Student: The target is a bacterial four helix bundle protein.

Target sequence: MAFKFESLKIWKESVKFASEVYDLTKKFPKSEQFGLTNQLNRAAVSISLNIAEGEGRGSDSDLSRFIRIAIGSLNEVVTILHVCLDQKYISQKEFDIFYKRCENISKMLHGFLNYLKL

Starting binder: SEEKRRLLERIIARLREARDEVLRKYGLPPDFPEVEFAFDFLEDVARRAVANGRRVDRPQLFKAAAAHVDVDKNEHTRELIDRGADIFEEYL

Predicted structure:
């Protein structure tokens, strides 16, 4: 990989997750184009962006800070998924699948923070 | 300190041996990317642990590894991490 962050498992998984979120939101009503569709897509992409930015800063302190920001973006995704379920934009089955993906990403982000505290 | 530097050199030598053994066991070329990524991760953990006087237990190592490499799907990677844990228990 030409860029160091591209080899990180958590970065690869977060990019894949963002792509899956974009696929999910394609069916959302046009009335949400600048509402929940935009918010969910941006929050999902922000996870991978913050991982990459933190890695580029060159210090553990900055990297830790950006990983915590990525966790914040993940929490935004979870919150918006609940709203999408309540509004019936996604099914319970879709919610459960994406929620499980969020849990797995959360475990990896916290595992990465633990590594930085060594 | 010179003591820490010598300890780190010994750990890294053992990690290189483990990497080479995993490559041979799985019939992989010398620069196989997934094994190289796992080795780089282990070297970095060793540097941090020695510099800070920290122990590295197996559960902690595997939690950290999951964010860096695919320990679930790649048997060779999981084995290298496991051997790294053994080395850390011996020296740290």
């Amino acid at each position: 990989m030409a860029f160091k962050f591209e080899s990180l498992k958590i970065w690869k998984e977060s990019v894949k997750f963002a792509s899956e979120v974009y696929d999910l939101t394609k069916k959302f009503p046009k009335s949400e184009q600048f509402g929940l569709t935009n918010q969910l897509n941006r929050a999902a992409v922000s996870i991978s962006l913050n991982i990459a930015e933190g890695e580029g800063r060159g210090s553990d302190s900055d990297l830790s800070r950006f990983i915590r920001i990525a966790i914040g973006s993940l929490n935004e995704v979870v919150t918006i998924l609940h709203v999408c379920l309540d509004q019936k934009y996604i099914s319970q089955k879709e919610f459960d699948i994406f929620y499980k993906r969020c849990e797995n990403i959360s475990k990896m982000l916290h595992g990465f923070l633990n590594y930085l505290k060594l | 300190s010179e003591e820490k530097r010598r300890l780190l050199e010994r750990i890294i030598a053992r990690l290189r041996e483990a990497r080479d053994e995993v490559l041979r066991k799985y019939g992989l070329p010398p620069d196989f990317p997934e094994v190289e990524f796992a080795f780089d991760f282990l070297e970095d953990v060793a540097r941090r642990a020695v510099a800070n006087g920290r122990r590295v237990d197996r559960p902690q190592l595997f939690k950290a590894a999951a964010a860096h490499v695919d320990v679930d799907k790649n048997e060779h990677t999981r084995e290298l991490i496991d051997r790294g844990a053994d080395i850390f228990e011996e020296y740290l």

All structures and binding changes here are computational predictions, not observations.

The first design changes the binder's Ala64 to Lys, Ala66 to Leu and His68 to Leu. Ala64 rests on target Tyr115, and Ala66 grazes Lys9 and Met108. His68 contacts target Leu8, Phe112 and Tyr115, and shares a backbone hydrogen bond with Lys9. Briefly, what happens to binding?

Tutor: The mutations are predicted to impair it severely, leaving no reliable bound arrangement. Two of them border target Tyr115 and may disturb the fit there, but none can be blamed alone. The starting binder remains the parent sequence, on which the next design is built.

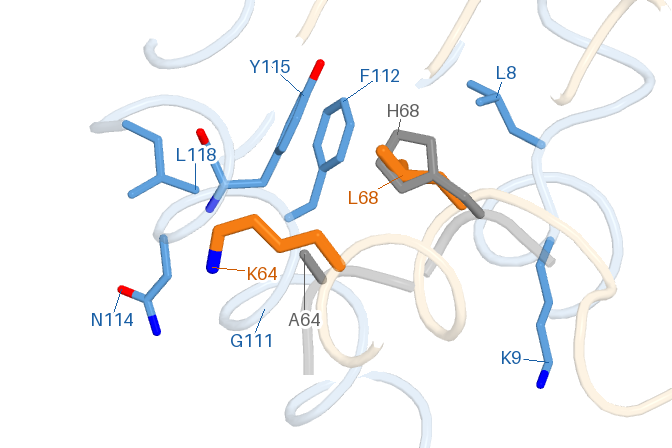
His68 to Leu and Ala64 to Lys near target Leu8, Phe112 and Tyr115, with old side chains gray, new ones orange and target residues blue. Throughout, dashed lines are the polar contacts of just the one model drawn; the discussion ignores those that don't recur across predictions.

Student: Does changing only His68 to Phe make the binder hold the target less or more avidly?

Tutor: More avidly, by prediction. Phe68 lies against target Phe112 and Tyr115, though the contacts with Leu8 and Lys9 lapse. A nonpolar ring probably suits these aromatic neighbors better than polar histidine. Nearby, binder Gln60 gains a hydrogen bond to the backbone of target Asn114. This becomes the parent sequence.

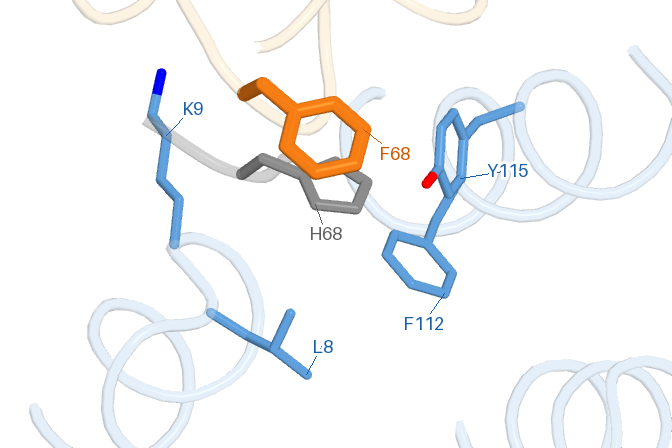
His68 to Phe, with target Leu8, Lys9, Phe112 and Tyr115.

Student: Binder Asn52 now only brushes target Leu118. Does Asn52 to Val disrupt association?

Tutor: Yes, predicted association weakens, so Asn52 stays. Valine finds no lasting contact and the binder shifts: its Phe37 meets target Asn104 and Met108, while its Phe41 and Asp44 leave Tyr115. Those losses may account for the decline, though why the binder moves is unclear.

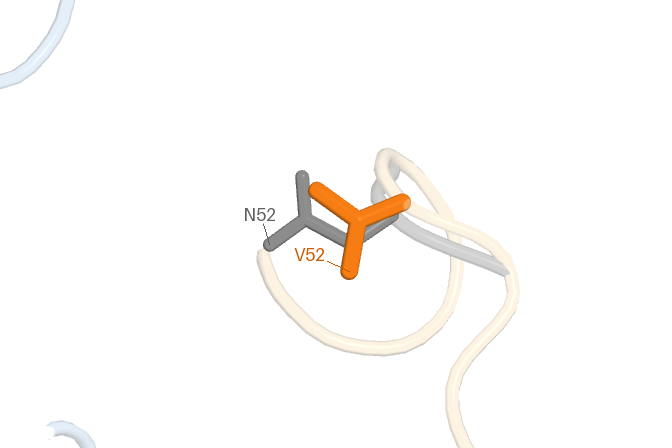
Asn52 to Val, with the earlier binder superimposed on the variant and no target residue near enough to draw.

Student: Binder Val45 sits against target Tyr115 and Leu118. Could Val45 to Arg cost some grip?

Tutor: Yes, the modelled grip loosens sharply, and the binder has no convincing placement. A long, charged side chain probably fits poorly where a compact hydrophobic one meets these residues. Val45 is kept.

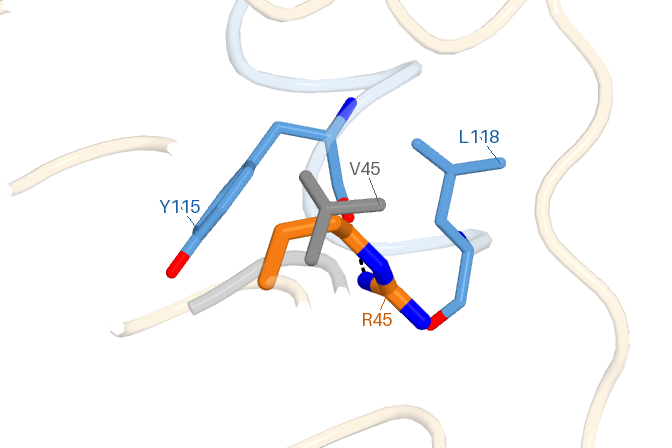
Val45 to Arg, beside target Tyr115 and Leu118.

Student: Next come Gln60 to Glu, Ala64 to Thr and Phe68 to Gln. Gln60 bonds to target Asn114's backbone and touches Leu118, Ala64 meets Asn114 and Tyr115, and Phe68 meets Phe112 and Tyr115. The effect on binding?

Tutor: A large predicted loss, with no dependable docking, so the parent sequence stands. Making the surface that faces target Phe112 and Tyr115 more polar is a plausible cause, but the three effects cannot be separated.

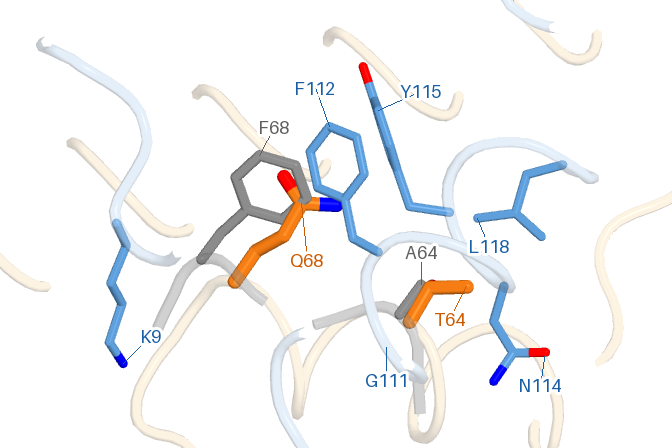
Phe68 to Gln and Ala64 to Thr, overlaid on the parent sequence's pose near target Phe112, Asn114 and Tyr115.

Student: Take Gln60 to Lys alone, replacing that partner of target Asn114 and Leu118. Is binding less or more avid?

Tutor: Less avid, as computed. Lysine makes no hydrogen bond to Asn114 and only skims Leu118, which suggests that the neutral amide fits this spot better. Gln60 remains.

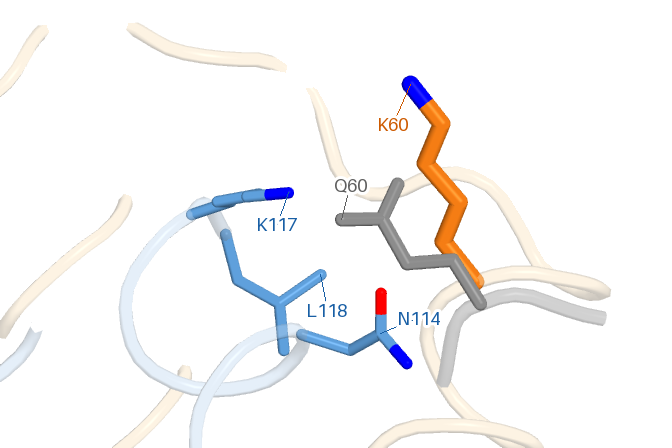
Gln60 to Lys, with target Asn114, Lys117 and Leu118.

Student: Binder Ala67 nestles against target Gly111 and Phe112. Does Ala67 to Ile disrupt association?

Tutor: Yes, association is predicted to suffer badly, and no credible complex emerges. Glycine has no side chain and lets a neighboring helix approach closely, so bulky, branched isoleucine probably lacks room. Alanine stays.

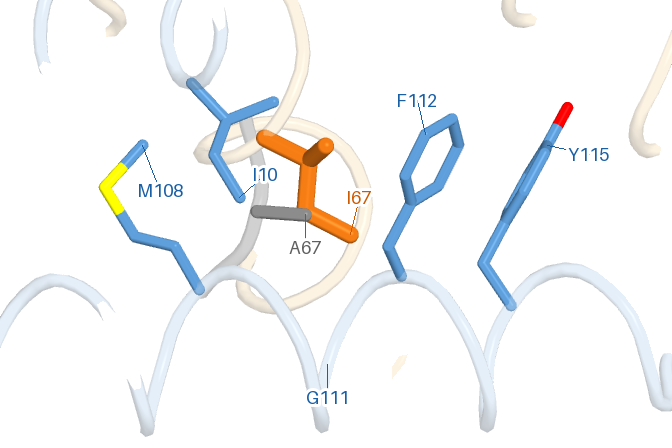
Ala67 to Ile, among target Ile10, Met108, Gly111 and Phe112.

Student: Asp57 lies in a binder loop, without a persistent target contact. Could Asp57 to Ser loosen the grip?

Tutor: No, the predicted grip tightens, and Ser57 enters the parent sequence. Serine has no regular partner on the target either. Binder Asn52 gains a hydrogen bond to target Leu118's backbone, while Gln60 loses its bond to Asn114. The benefit may be indirect, as these contacts do not clearly explain it.

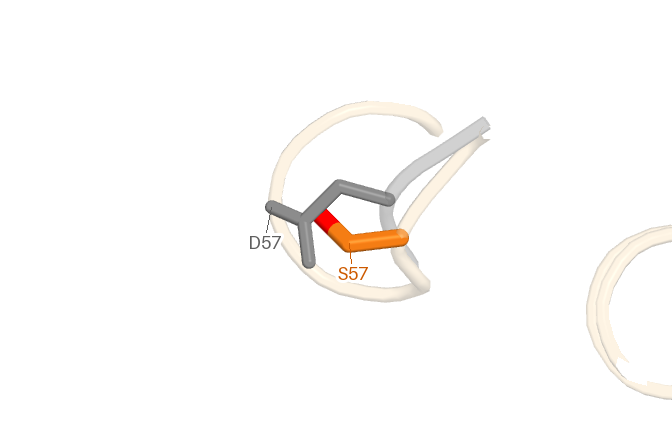
Asp57 to Ser, with no target residue close enough to show.

Student: Binder Lys63 touches target Asn114, and Ala64 touches Asn114 and Tyr115. In short, what do Lys63 to His and Ala64 to Met do to binding?

Tutor: They improve it in the prediction, and both are carried forward. His63 lies on target Gly111 and hydrogen bonds to Asn114. Met64 keeps alanine's contacts and also reaches Leu118. The new polar bond, the wider hydrophobic coverage or both could be responsible.

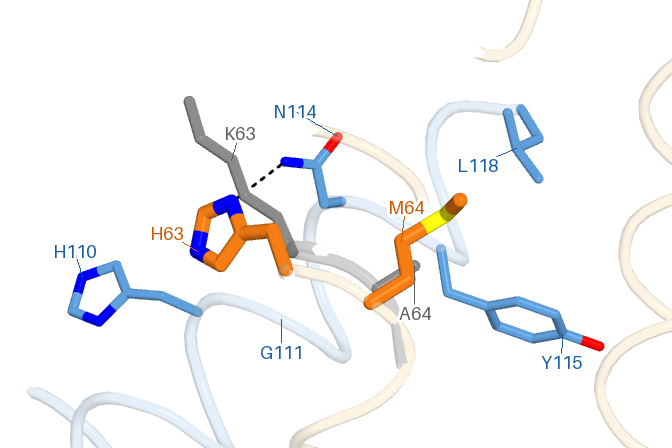
Lys63 to His and Ala64 to Met, with target Gly111, Asn114, Tyr115 and Leu118.

Student: Now consider Met64 to Leu, Ala67 to Tyr and Asp72 to Ala. Met64 spans target Asn114, Tyr115 and Leu118, Ala67 meets Met108 and Phe112, and the loop residue Asp72 has no stable contact. Does this design bind less or more avidly?

Tutor: Far less avidly, the model predicts, with no trustworthy binding position. Crowding by tyrosine would agree with the isoleucine result at position 67, although the other mutations may contribute. None is kept.

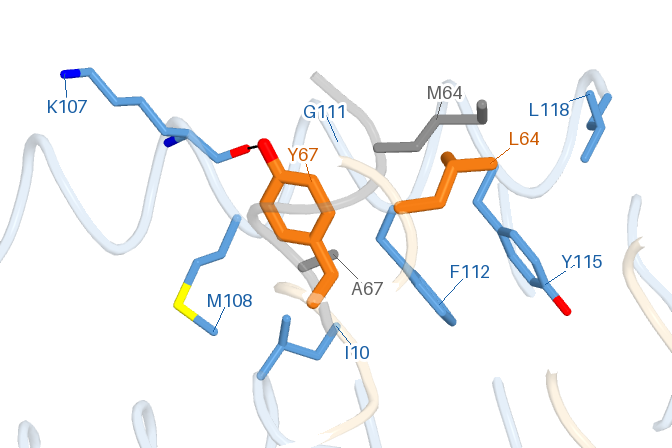
Ala67 to Tyr and Met64 to Leu, near target Met108, Gly111, Phe112 and Tyr115.

Student: Binder Asp40 has no consistent target partner. Ala66 and Val69 both hydrogen bond through their backbones to target Lys9, and Ala66 also touches Lys107. Do Asp40 to Glu, Ala66 to Asn and Val69 to Phe disrupt association?

Tutor: No, predicted association is promoted, and all three join the parent sequence. Asn66 hydrogen bonds to target Lys9, Phe69 just grazes it, and Glu40 stays unengaged. Elsewhere, binder Phe37 regains target Ser7, while Phe41 and Asp44 engage Tyr115 through packing and a hydrogen bond, respectively. The binder's second helix may be better seated, but no single mutation can take the credit.

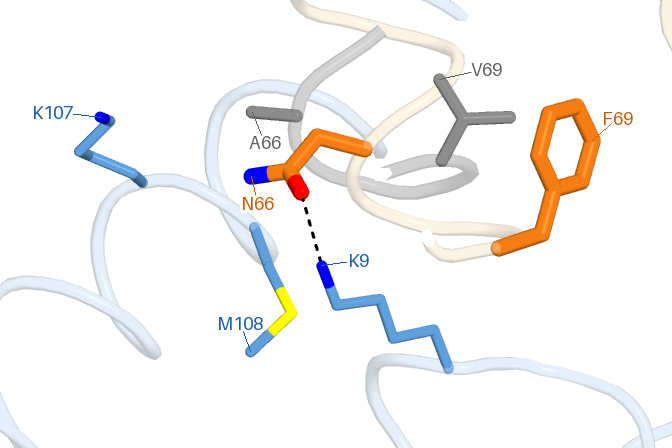
Ala66 to Asn and Val69 to Phe, with target Lys9, Lys107 and Met108.

Student: Phe39, on that second helix, makes no sustained contact with the target. Could Phe39 to Tyr cost any grip?

Tutor: No, the computed grip stays about as before. Tyrosine also remains off the interface, so its hydroxyl presumably has little to offer. Binder Val56 loses touch with target Leu118 at no evident cost. The parent sequence keeps Phe39.

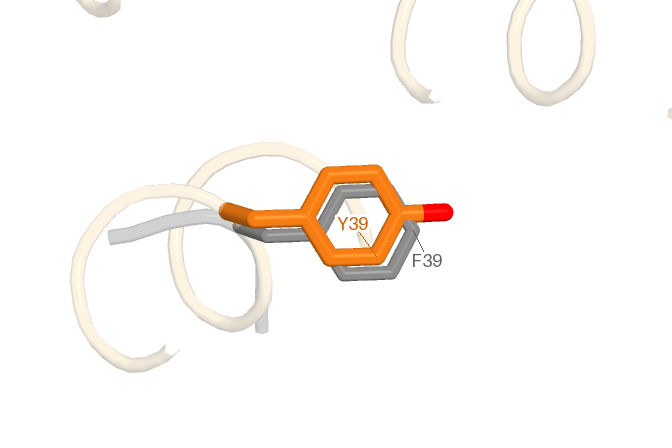
Phe39 to Tyr, with no target residue within drawing range.

Student: Binder Phe68 now contacts target Leu8, Phe112 and Tyr115, and its backbone bonds to that of Lys9. Briefly, Phe68 to His and binding?

Tutor: It is predicted to impair binding greatly. Histidine still meets Phe112 and Tyr115 but loses Leu8 and the Lys9 bond, and binder Arg48 loses a hydrogen bond to Tyr115. Phenylalanine is thus favored in two different backgrounds, probably because this patch prefers a hydrophobic ring. Phe68 stays.

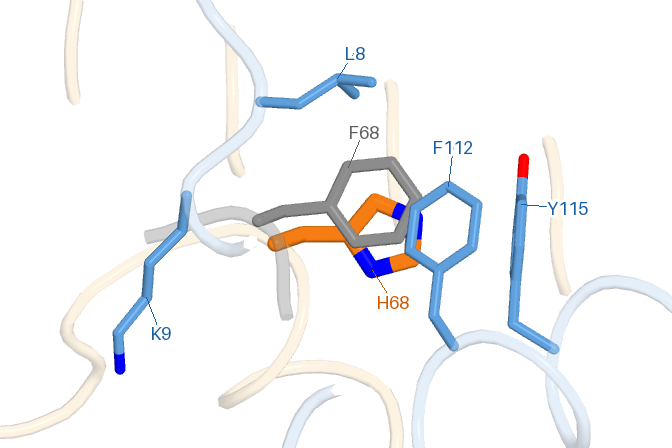
Phe68 to His, beside target Leu8, Lys9, Phe112 and Tyr115.

Student: Suppose Phe68 to His comes with His63 to Phe and Met64 to Ile. His63 touches target Gly111 and bonds to Asn114, while Met64 covers Asn114, Tyr115 and Leu118. Is that less or more avid than the parent sequence?

Tutor: Much less avid in the model, so it is set aside. Phe63 contacts target His110, Gly111 and Asn114 without the hydrogen bond, Ile64 keeps methionine's partners, and His68 again meets only Phe112 and Tyr115. Since His68 alone causes a large predicted loss, this says little about the other two, except that they do not rescue it.

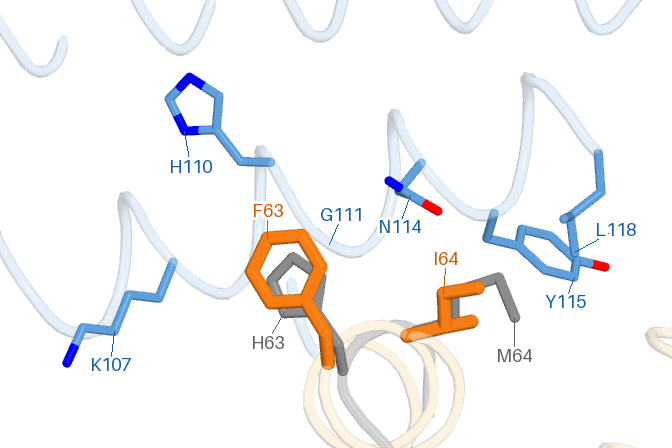
His63 to Phe and Met64 to Ile, with target His110, Gly111, Asn114 and Tyr115.

Student: Binder Phe37 touches target Ser7, and Phe39 is unengaged. Ala67 rests on target Met108 and Phe112, with backbone hydrogen bonds to Lys9 and Ile10. Do Phe37 to Ser, Phe39 to Tyr and Ala67 to Pro disrupt association?

Tutor: No, predicted association is essentially unaffected, and the parent sequence is retained. Ser37 gives up the Ser7 contact. Pro67 preserves alanine's interactions and adds packing against target Ile10 and Gly111. Its compact ring apparently fits where isoleucine does not, and its carbonyl can still accept hydrogen bonds. Gains and losses could be cancelling.

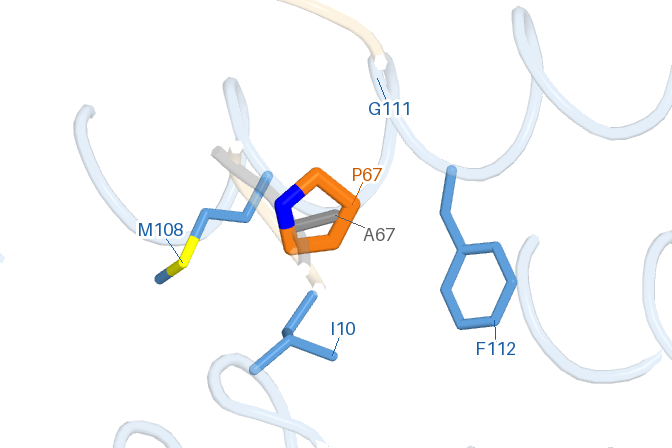
Ala67 to Pro, with target Ile10, Met108, Gly111 and Phe112.

Student: Could Ala67 to Pro cost grip when paired with Gly53 to Asn, at a binder loop position with no regular target contact?

Tutor: No, the expected grip is about the same. Asn53 finds no partner and Pro67 makes the same contacts again, while binder Arg48 loses its hydrogen bond to target Tyr115 in both proline designs. Proline seems tolerated without a clear advantage, and neither mutation is adopted.

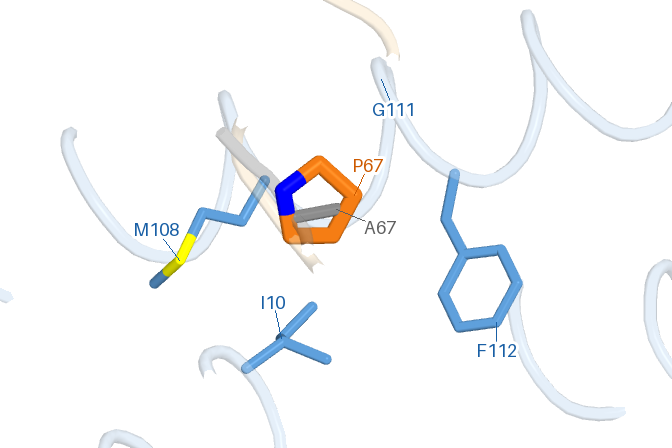
Ala67 to Pro, facing target Ile10, Met108, Gly111 and Phe112.

Student: Which design comes out best overall?

Tutor: The one carrying Asp40 to Glu, Asp57 to Ser, Lys63 to His, Ala64 to Met, Ala66 to Asn, His68 to Phe and Val69 to Phe. It is predicted to bind far better than the starting binder, with a confidently modelled interface.

Its sequence: SEEKRRLLERIIARLREARDEVLRKYGLPPDFPEVEFAFEFLEDVARRAVANGRRVSRPQLFHMANAFFDVDKNEHTRELIDRGADIFEEYL

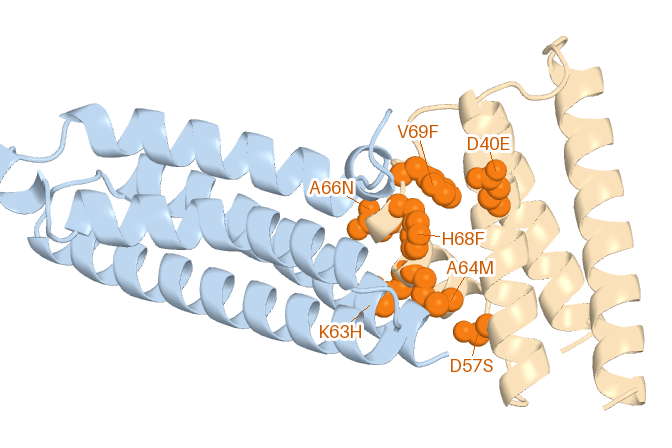
The whole final complex, with the target pale blue, the binder pale orange and side chains that differ from the start as orange spheres.

Student: What does this target want from a binder?

Tutor: The predictions favor hydrophobic coverage of target Phe112, Tyr115 and Leu118 by the binder's second and third helices. The clearest evidence supports a nonpolar aromatic ring at binder position 68, a compact hydrophobic residue such as valine at 45, and a small residue at 67, where alanine or proline fits while the backbone bonds to target Lys9 and Ile10. His63 and Met64 are favored as a pair.

Polar contacts surround this core. Binder Asp44 and Arg48 hydrogen bond to target Tyr115, and Arg48 forms a salt bridge with target Asp60, though neither binder residue is varied here. Binder Asn52 bonds to target Leu118's backbone, and Asn66 to Lys9. Serine is preferred to aspartate at binder position 57, despite having no lasting contact.

The predictions argue against arginine at 45, bulk at 67 and histidine at 68, and less strongly against valine at 52 and lysine at 60.